# Side-chain swaps in a minibinder against a YCII-related protein

The target was a bacterial YCII-related domain-containing protein.

Target sequence: MHRKIKLIWDFRGPAASKTAEHHEKHLKEYIAIEKLTLDITGFQDINEMYSIAFMVVEEADMIAVRDALKPHRGEVYSDQ

Starting minibinder sequence: MNEDDLSIEELLALIEEELEAYGDKHIEEEGDEYIIKLKDKELVAWDKEGLRSAYKYIKEKRKQS

Backbone model:
């Protein structure tokens, strides 16, 4: 059974929230262009100087997305 | 030395120390990836930046205990 992986980008600094929001937009565009099967993305403000953007991919797509988009880390996606 | 100068080995050791292993490995290597097993989730990292990101997350989580 292959896992789904939540890929995460960390953004720090005074522009973190806006940068994370803009990054999620790019993630949605990437999903549409590459026709990935999962369309699960988001961004979250952790505090005023730290935000994240994320997308969930199937394990089979993880290497291509890692090489193309350079996420910082992952988590196994719990809805598996 | 700066925290940014830590090697992958040093980062793995710090992560293991933070997890206070109970005799079983908390970190598995599979291909190019490190899988870090927490009680409620599994983190995935594949380079120094990813390990640093995971370490900071784990440290922050433990400060809440």
């Amino acid at each position: 059974m292959h896992r789904k992986i939540k890929l995460i980008w960390d953004f720090r600094g005074p522009a973190a929230s806006k940068t994370a929001e803009h990054h999620e937009k790019h993630l949605k565009e990437y999903i549409a262009i590459e026709k990935l099967t999962l369309d699960i993305t988001g961004f979250q403000d952790i505090n005023e100087m730290y935000s994240i953007a994320f997308m969930v991919v199937e394990e089979a797509d993880m290497i291509a997305v890692r090489d193309a988009l350079k996420p910082h880390r992952g988590e196994v996606y719990s809805d598996q | 030395m700066n925290e940014d100068d830590l090697s992958i080995e040093e980062l793995l050791a710090l992560i293991e120390e933070e997890l206070e292993a109970y005799g079983d490995k908390h970190i598995e290597e599979e291909g190019d990836e490190y899988i870090i097993k927490l009680k409620d989730k599994e983190l995935v990292a594949w380079d120094k930046e990813g390990l640093r990101s995971a370490y900071k997350y784990i440290k922050e989580k433990r400060k809440q205990s």

All structures and binding effects here were computed, and none is an experimental finding.

Trial 1. Following S53T, predicted affinity decreased sharply relative to the starting design, the first parent sequence. In the binder's second helix, S53 had hydrogen-bonded to target D10 and R73 and rested against R73, whereas T53 only grazed that arginine. Threonine also carries a hydroxyl, but its extra methyl may have kept that group from lining up with its partners. The swap was dropped.

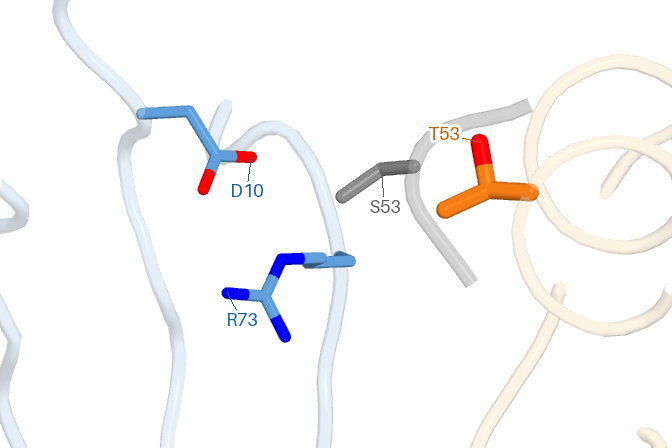
S53T beside target D10 and R73, with the old side chain in gray, the new one in orange and target residues in blue. Throughout, dashed lines are the polar contacts of just the one model drawn; some don't hold up in repeat predictions, and the text doesn't count them.

Trial 2. The short version for D32W, I35D, W46Y and Y57W: likely much worse binding. Binder loop residue W46 had lain against target L7, R66, P71, R73 and G74, while the other three positions made only glancing contact. The variant could not be placed reliably on the target. Loss of the broad indole ring was a plausible cause, though the swaps could not be separated, and none was kept.

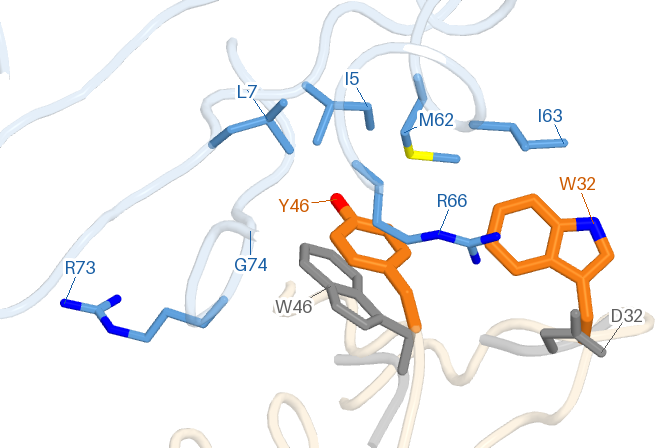
W46Y and D32W with target I5, L7, M62, I63, R66, R73 and G74.

Trial 3. Under G50Y, modelled affinity moved upward. The glycine in the binder's second helix had scarcely reached target H72 and R73. Tyrosine packed against both, as well as target R66, and hydrogen-bonded to the backbone of target P71. Nearby, binder W46 gave up target P71 and R73 and gained I5. The new ring probably helped by covering surface that glycine left open. This variant became the parent sequence.

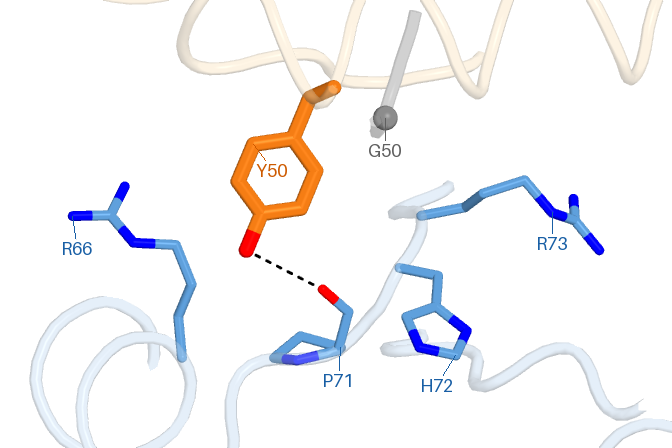
G50Y with target R66, P71, H72 and R73.

Trial 4. Given E33Y, E49T, Y50S and K56R, predicted binding rose. Binder loop residue E33 had formed a salt bridge with target R3 but sat near the like charge of target E59. Y33 instead hydrogen-bonded to E59 and packed against target E59, M62 and I63. In the binder's second helix, S50 retained only the packing on target R73, T49 brushed target H72, and position 56 still had no lasting contact. The binder shifted, and its E28 and E30 paired with target R3, although E30 also came near E59. Tyrosine seemed well suited to an acid beside a hydrophobic patch, but this trial did not isolate its effect. All four swaps entered the parent sequence.

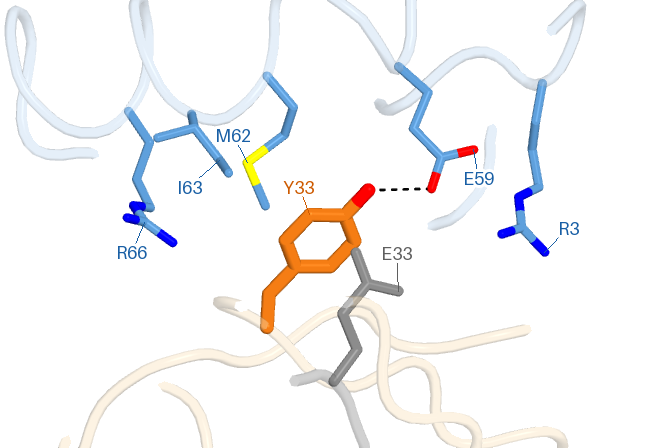
E33Y with target R3, E59, M62, I63 and R66.

Trial 5. Following E30Q, computed affinity was maintained at about the level of the parent sequence. Binder loop residue E30 had bridged to target R3 while lying near target E59, and Q30 touched each only lightly. Removing the charge may have cancelled an attraction and a repulsion together. E30 was retained.

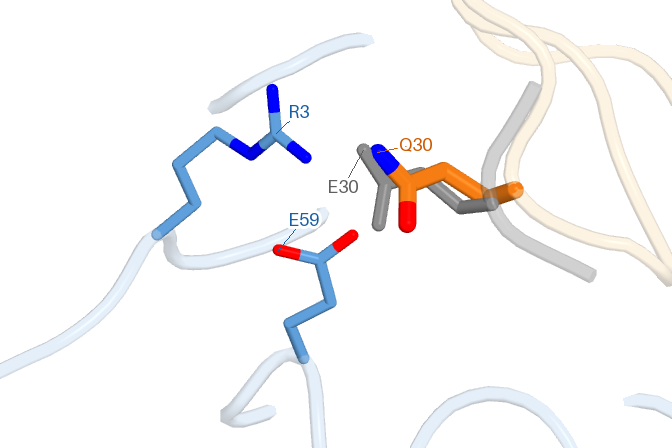
E30Q with target R3 and E59.

Trial 6. The short version for K41Q: likely no real change in binding. The binder's loop lysine had packed against target E75 and formed a salt bridge with it, and glutamine offered a hydrogen bond instead. A neutral polar partner apparently served this acid about as well. The parent sequence kept K41.

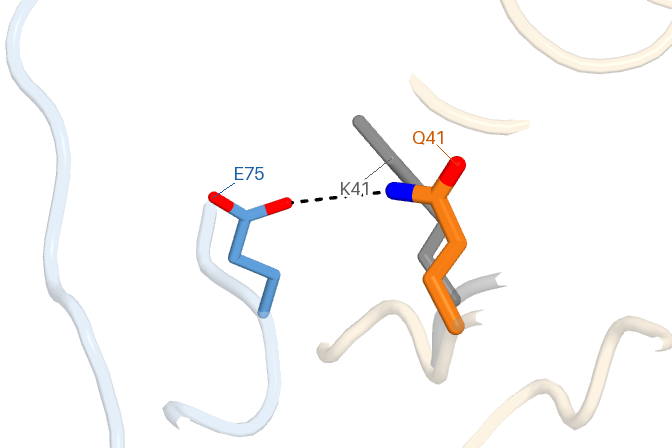
K41Q with target E75.

Trial 7. Under E3I, predicted affinity moved upward. Position 3 lay in a loop near the binder's N-terminus, where neither glutamate nor isoleucine made lasting contact with the target. The swap removed a negative charge, but the contacts did not explain the gain. I3 was carried into the parent sequence.

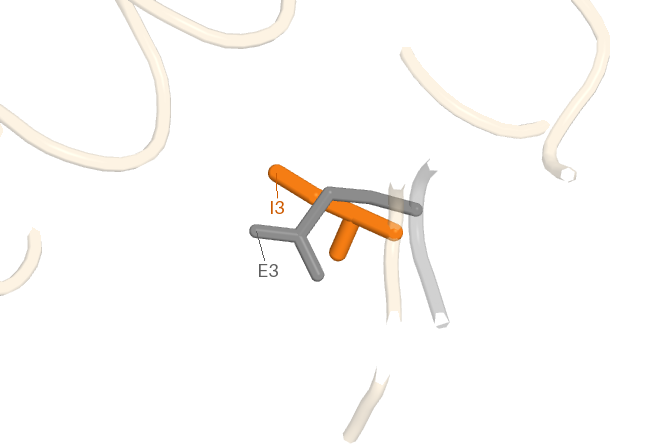
E3I, with no target residue near enough to be drawn.

Trial 8. Given Y33I, modelled binding dropped. Isoleucine still packed against target M62 but lost the tyrosine's hydrogen bond to target E59 and its packing on E59 and I63. Next door, binder D32 lost its contact with I63 and its backbone hydrogen bond to target R66, and binder I35 came off target V76. A shorter, purely hydrophobic side chain seemed unable to span this mixed patch or seat the loop as well. Y33 stayed.

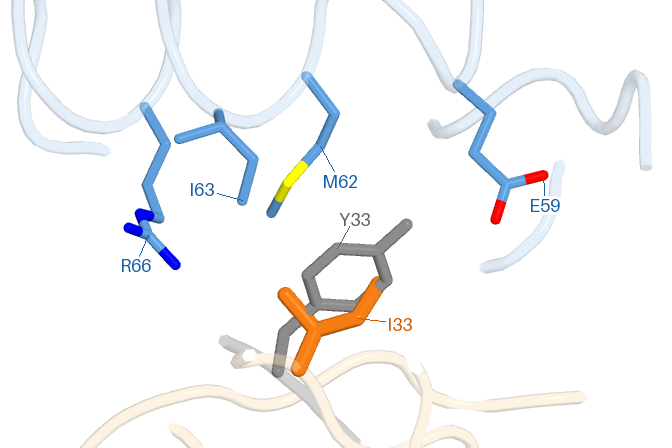
Y33I with target E59, M62, I63 and R66.

Trial 9. Following E30D, Y33E, D40G and R56K, expected affinity decreased greatly against the parent sequence. Binder D30 reproduced the glutamate's contacts, and positions 40 and 56 had no lasting ones before or after. Binder E33 kept target M62 and formed a salt bridge with target R66, but put a negative charge near target E59, where tyrosine had made a hydrogen bond. That repulsion may have contributed, along with lost contacts at binder E28 and D32. The set was discarded.

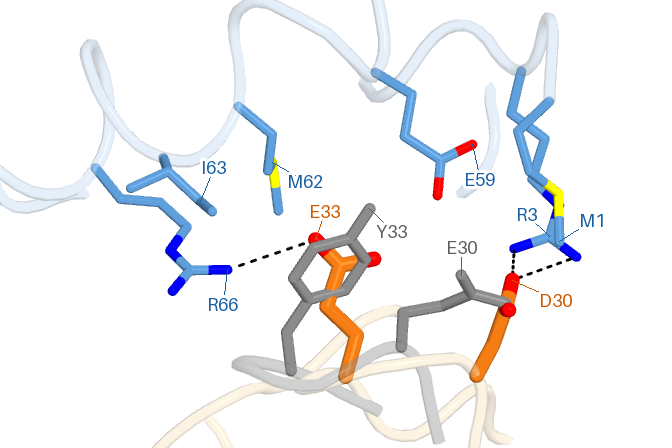
Y33E and E30D with target M1, R3, E59, M62, I63 and R66.

Trial 10. The short version for V44R: likely far worse binding. In the binder's third strand, V44 had packed against target I5, G74 and E75 and shared a backbone hydrogen bond with G74. With arginine, no dependable bound arrangement emerged. A long, charged side chain probably could not fit where compact valine sat, disrupting the pairing of binder and target strands. V44 was retained.

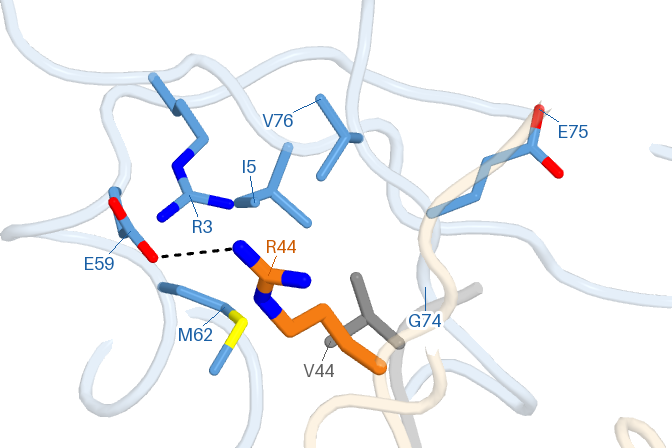
V44R with target residues including I5, M62, G74, E75 and V76.

Trial 11. Under K25D, E28D, E30S and Y33L, computed affinity moved downward. In the binder's first strand, position 25 remained out of steady contact and D28 lost the salt bridge to target R3. In the loop, binder S30 hydrogen-bonded to target R3 and E59, while L33 held only target M62. Leucine thus resembled isoleucine in trial 8, making the missing tyrosine a reasonable but unproven cause. The parent sequence stood.

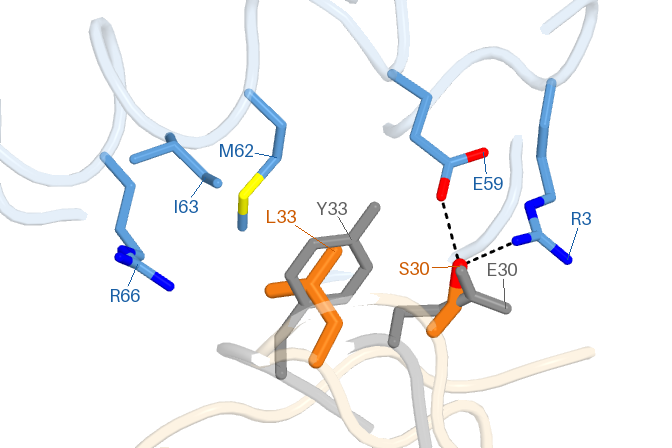
Y33L and E30S with target R3, E59, M62, I63 and R66.

Trial 12. Given E28D alone, predicted binding stayed roughly level. The shorter acid no longer reached target R3, but binder K37 also ceased to sit near that positive charge. Either the two changes offset each other or the salt bridge was worth little, which suggested that this swap alone did not account for trial 11. It was not adopted.

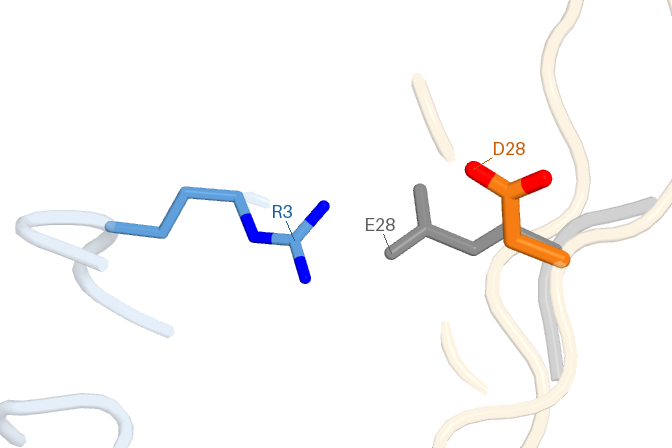
E28D with target R3.

Trial 13. Following Y33L, K37G, E42D and S50A, modelled affinity decreased steeply from that of the parent sequence. Binder L33 again held only target M62, and A50 exchanged packing on target R73 for a light touch on H72. Binder D42 preserved the contacts with target V76. G37 removed a like charge near target R3, though glycine may also have loosened the binder's second strand. Several losses could have added up, and none of the swaps was kept.

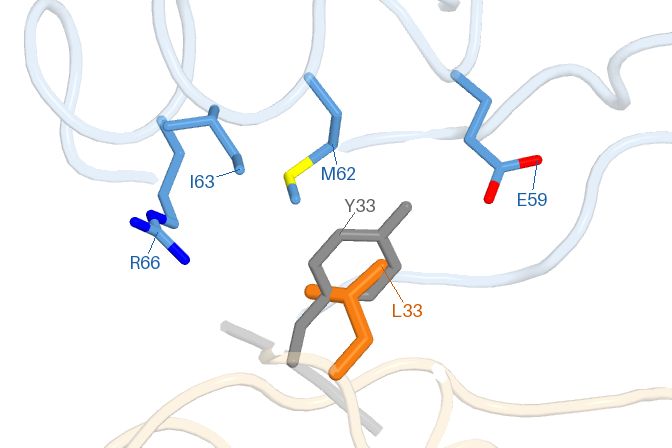
Y33L with target E59, M62, I63 and R66.

Trial 14. The short version for E42S: likely about the same binding. In the binder's third strand, serine kept both the backbone hydrogen bond and the packing that glutamate had made with target V76. The position appeared to work mainly through its backbone, with no need for a charge. The parent sequence kept E42.

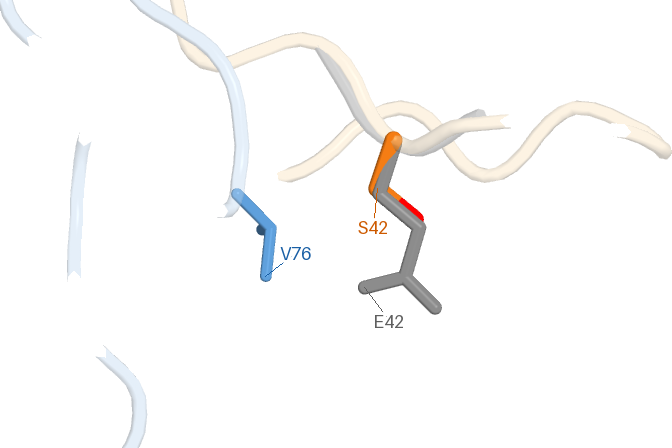
E42S with target V76.

Trial 15. Under I35V, L43R, W46Q and S53D, predicted affinity moved far downward. Binder W46 had covered target L7, M62, R66 and the stretch from P71 to G74, and binder I35 had leaned on target R3 and V76. Binder L43 and S53 made only slight contact in this parent sequence. As in trial 2, a set that replaced W46 gave no reliable complex, which pointed toward the tryptophan without isolating it. The set was dropped.

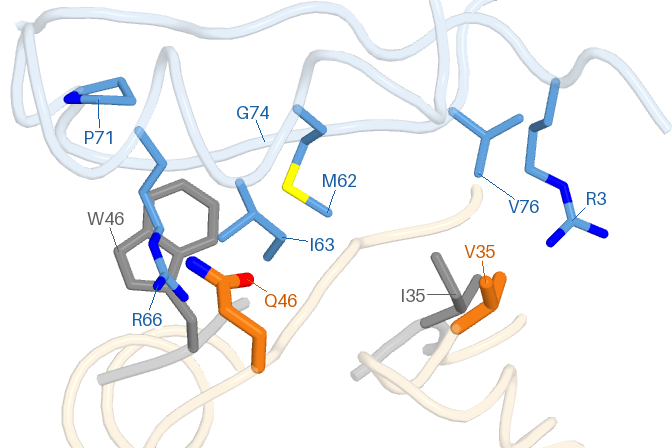
W46Q and I35V with target R3, M62, I63, R66, P71, G74 and V76.

Trial 16. Given E9D, K25D, Y33I and I35A, expected binding dropped. Binder positions 9 and 25 made no lasting contact in either form. Binder I33 retained only target M62, and A35, in the second strand, lost the isoleucine's packing on target R3 and V76. Y33I had been unfavorable by itself, so any added cost of the smaller alanine was unclear. The parent sequence was unchanged.

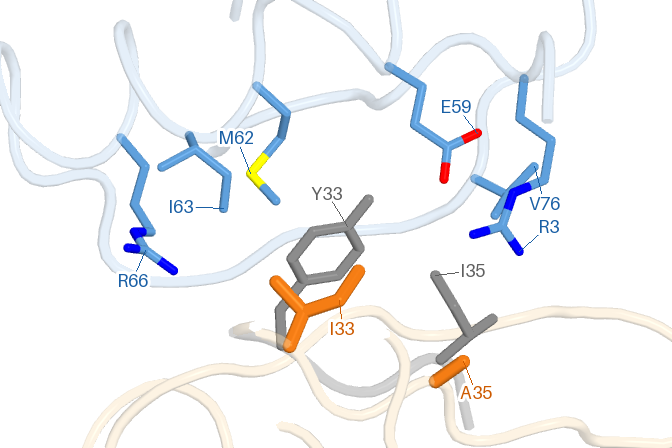
Y33I and I35A with target R3, E59, M62, I63, R66 and V76.

Trial 17. Following E30L, Y33I, T49E and S50G, computed affinity decreased relative to the parent sequence. Binder L30 packed against target E59 but gave up the salt bridge to target R3. Binder E49 had no steady partner, and G50 lost the packing on target R73. This time binder I33 reached target M62, I63 and R66, yet it could not hydrogen-bond to E59. Its wider packing apparently did not make up for the combined losses, and the set was discarded.

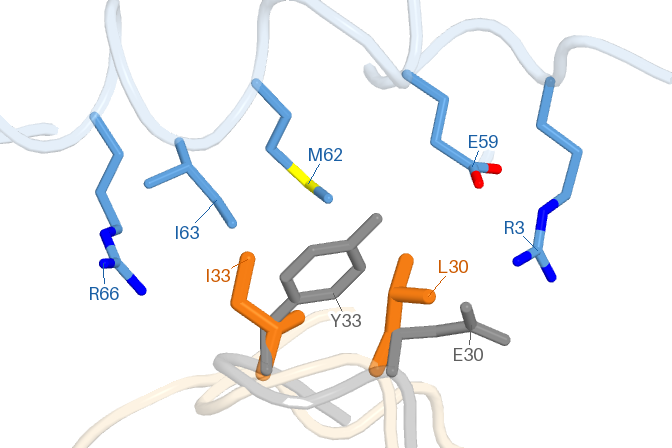
Y33I and E30L with target R3, E59, M62, I63 and R66.

Trial 18. The short version for D32T: likely little change in binding. Binder loop residue D32 had packed against target I63 and held target R66 through a salt bridge and a backbone hydrogen bond. Threonine lost the packing, kept the backbone bond and replaced the salt bridge with a hydrogen bond, seemingly a fair exchange. D32 stayed.

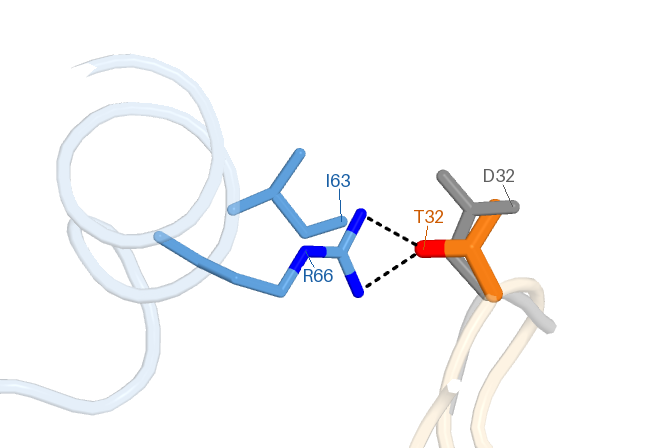
D32T with target I63 and R66.

Trial 19. Under E42D, modelled affinity hardly moved. Aspartate, like serine, preserved the backbone hydrogen bond and packing with target V76. This supported a backbone role for binder position 42 and suggested that the decline in trial 13 arose from the other swaps. E42 was retained.

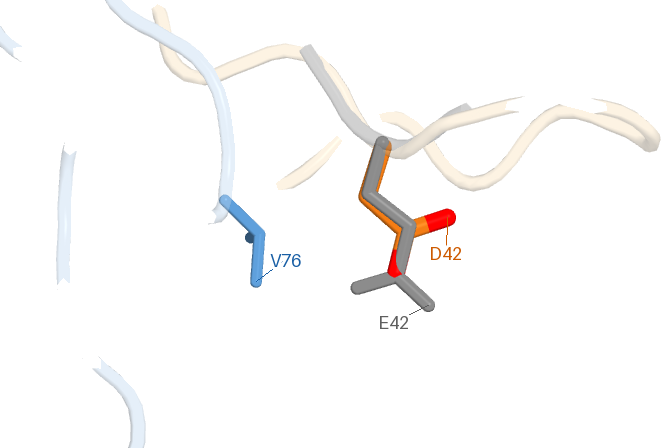
E42D with target V76.

The best design overall was the parent sequence established in trial 7. It differed from the start by E3I, E33Y, E49T, G50S and K56R, had a confidently modelled interface and was predicted to bind far better.

Final sequence: MNIDDLSIEELLALIEEELEAYGDKHIEEEGDYYIIKLKDKELVAWDKTSLRSAYRYIKEKRKQS

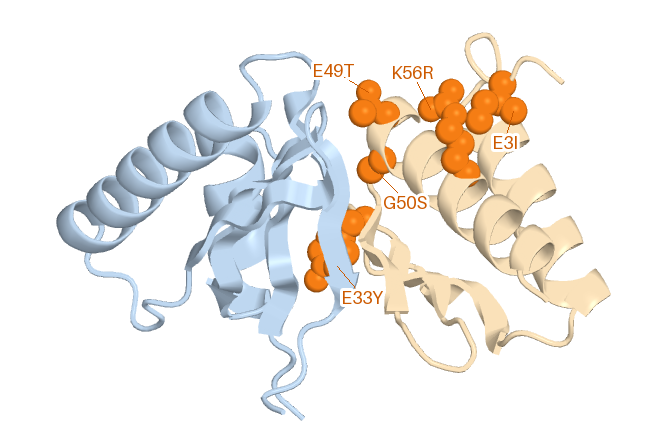
The whole final complex, with the target in pale blue, the binder in pale orange and side chains that differ from the start as orange spheres.

For this target, the predictions favored a binder strand paired through the backbones of positions 42 and 44 with target V76 and G74. Binder position 42 accepted glutamate, aspartate or serine, while position 44 strongly favored compact, hydrophobic valine over arginine. Aromatic loop residues covered the adjoining surface. Binder Y33 combined a hydrogen bond to target E59 with packing on M62 and I63, and every variant that replaced it with an aliphatic or acidic residue fared worse. Binder W46 spread across target L7, M62, R66 and P71 to G74, and binder I35 rested on target R3 and V76. Both looked worth keeping, although neither was swapped alone.

Around this core, the predictions allowed more freedom among polar side chains: binder positions 28, 30, 32 and 41 each gave up a salt bridge without clear cost. At binder position 50, tyrosine was favored over glycine, though the best design carried serine against target R73. Isoleucine was favored at binder position 3 for no visible reason. The predictions argued against a long, charged side chain at 44, an acid at 33 facing target E59 and, at least in the starting design, threonine in place of serine at 53.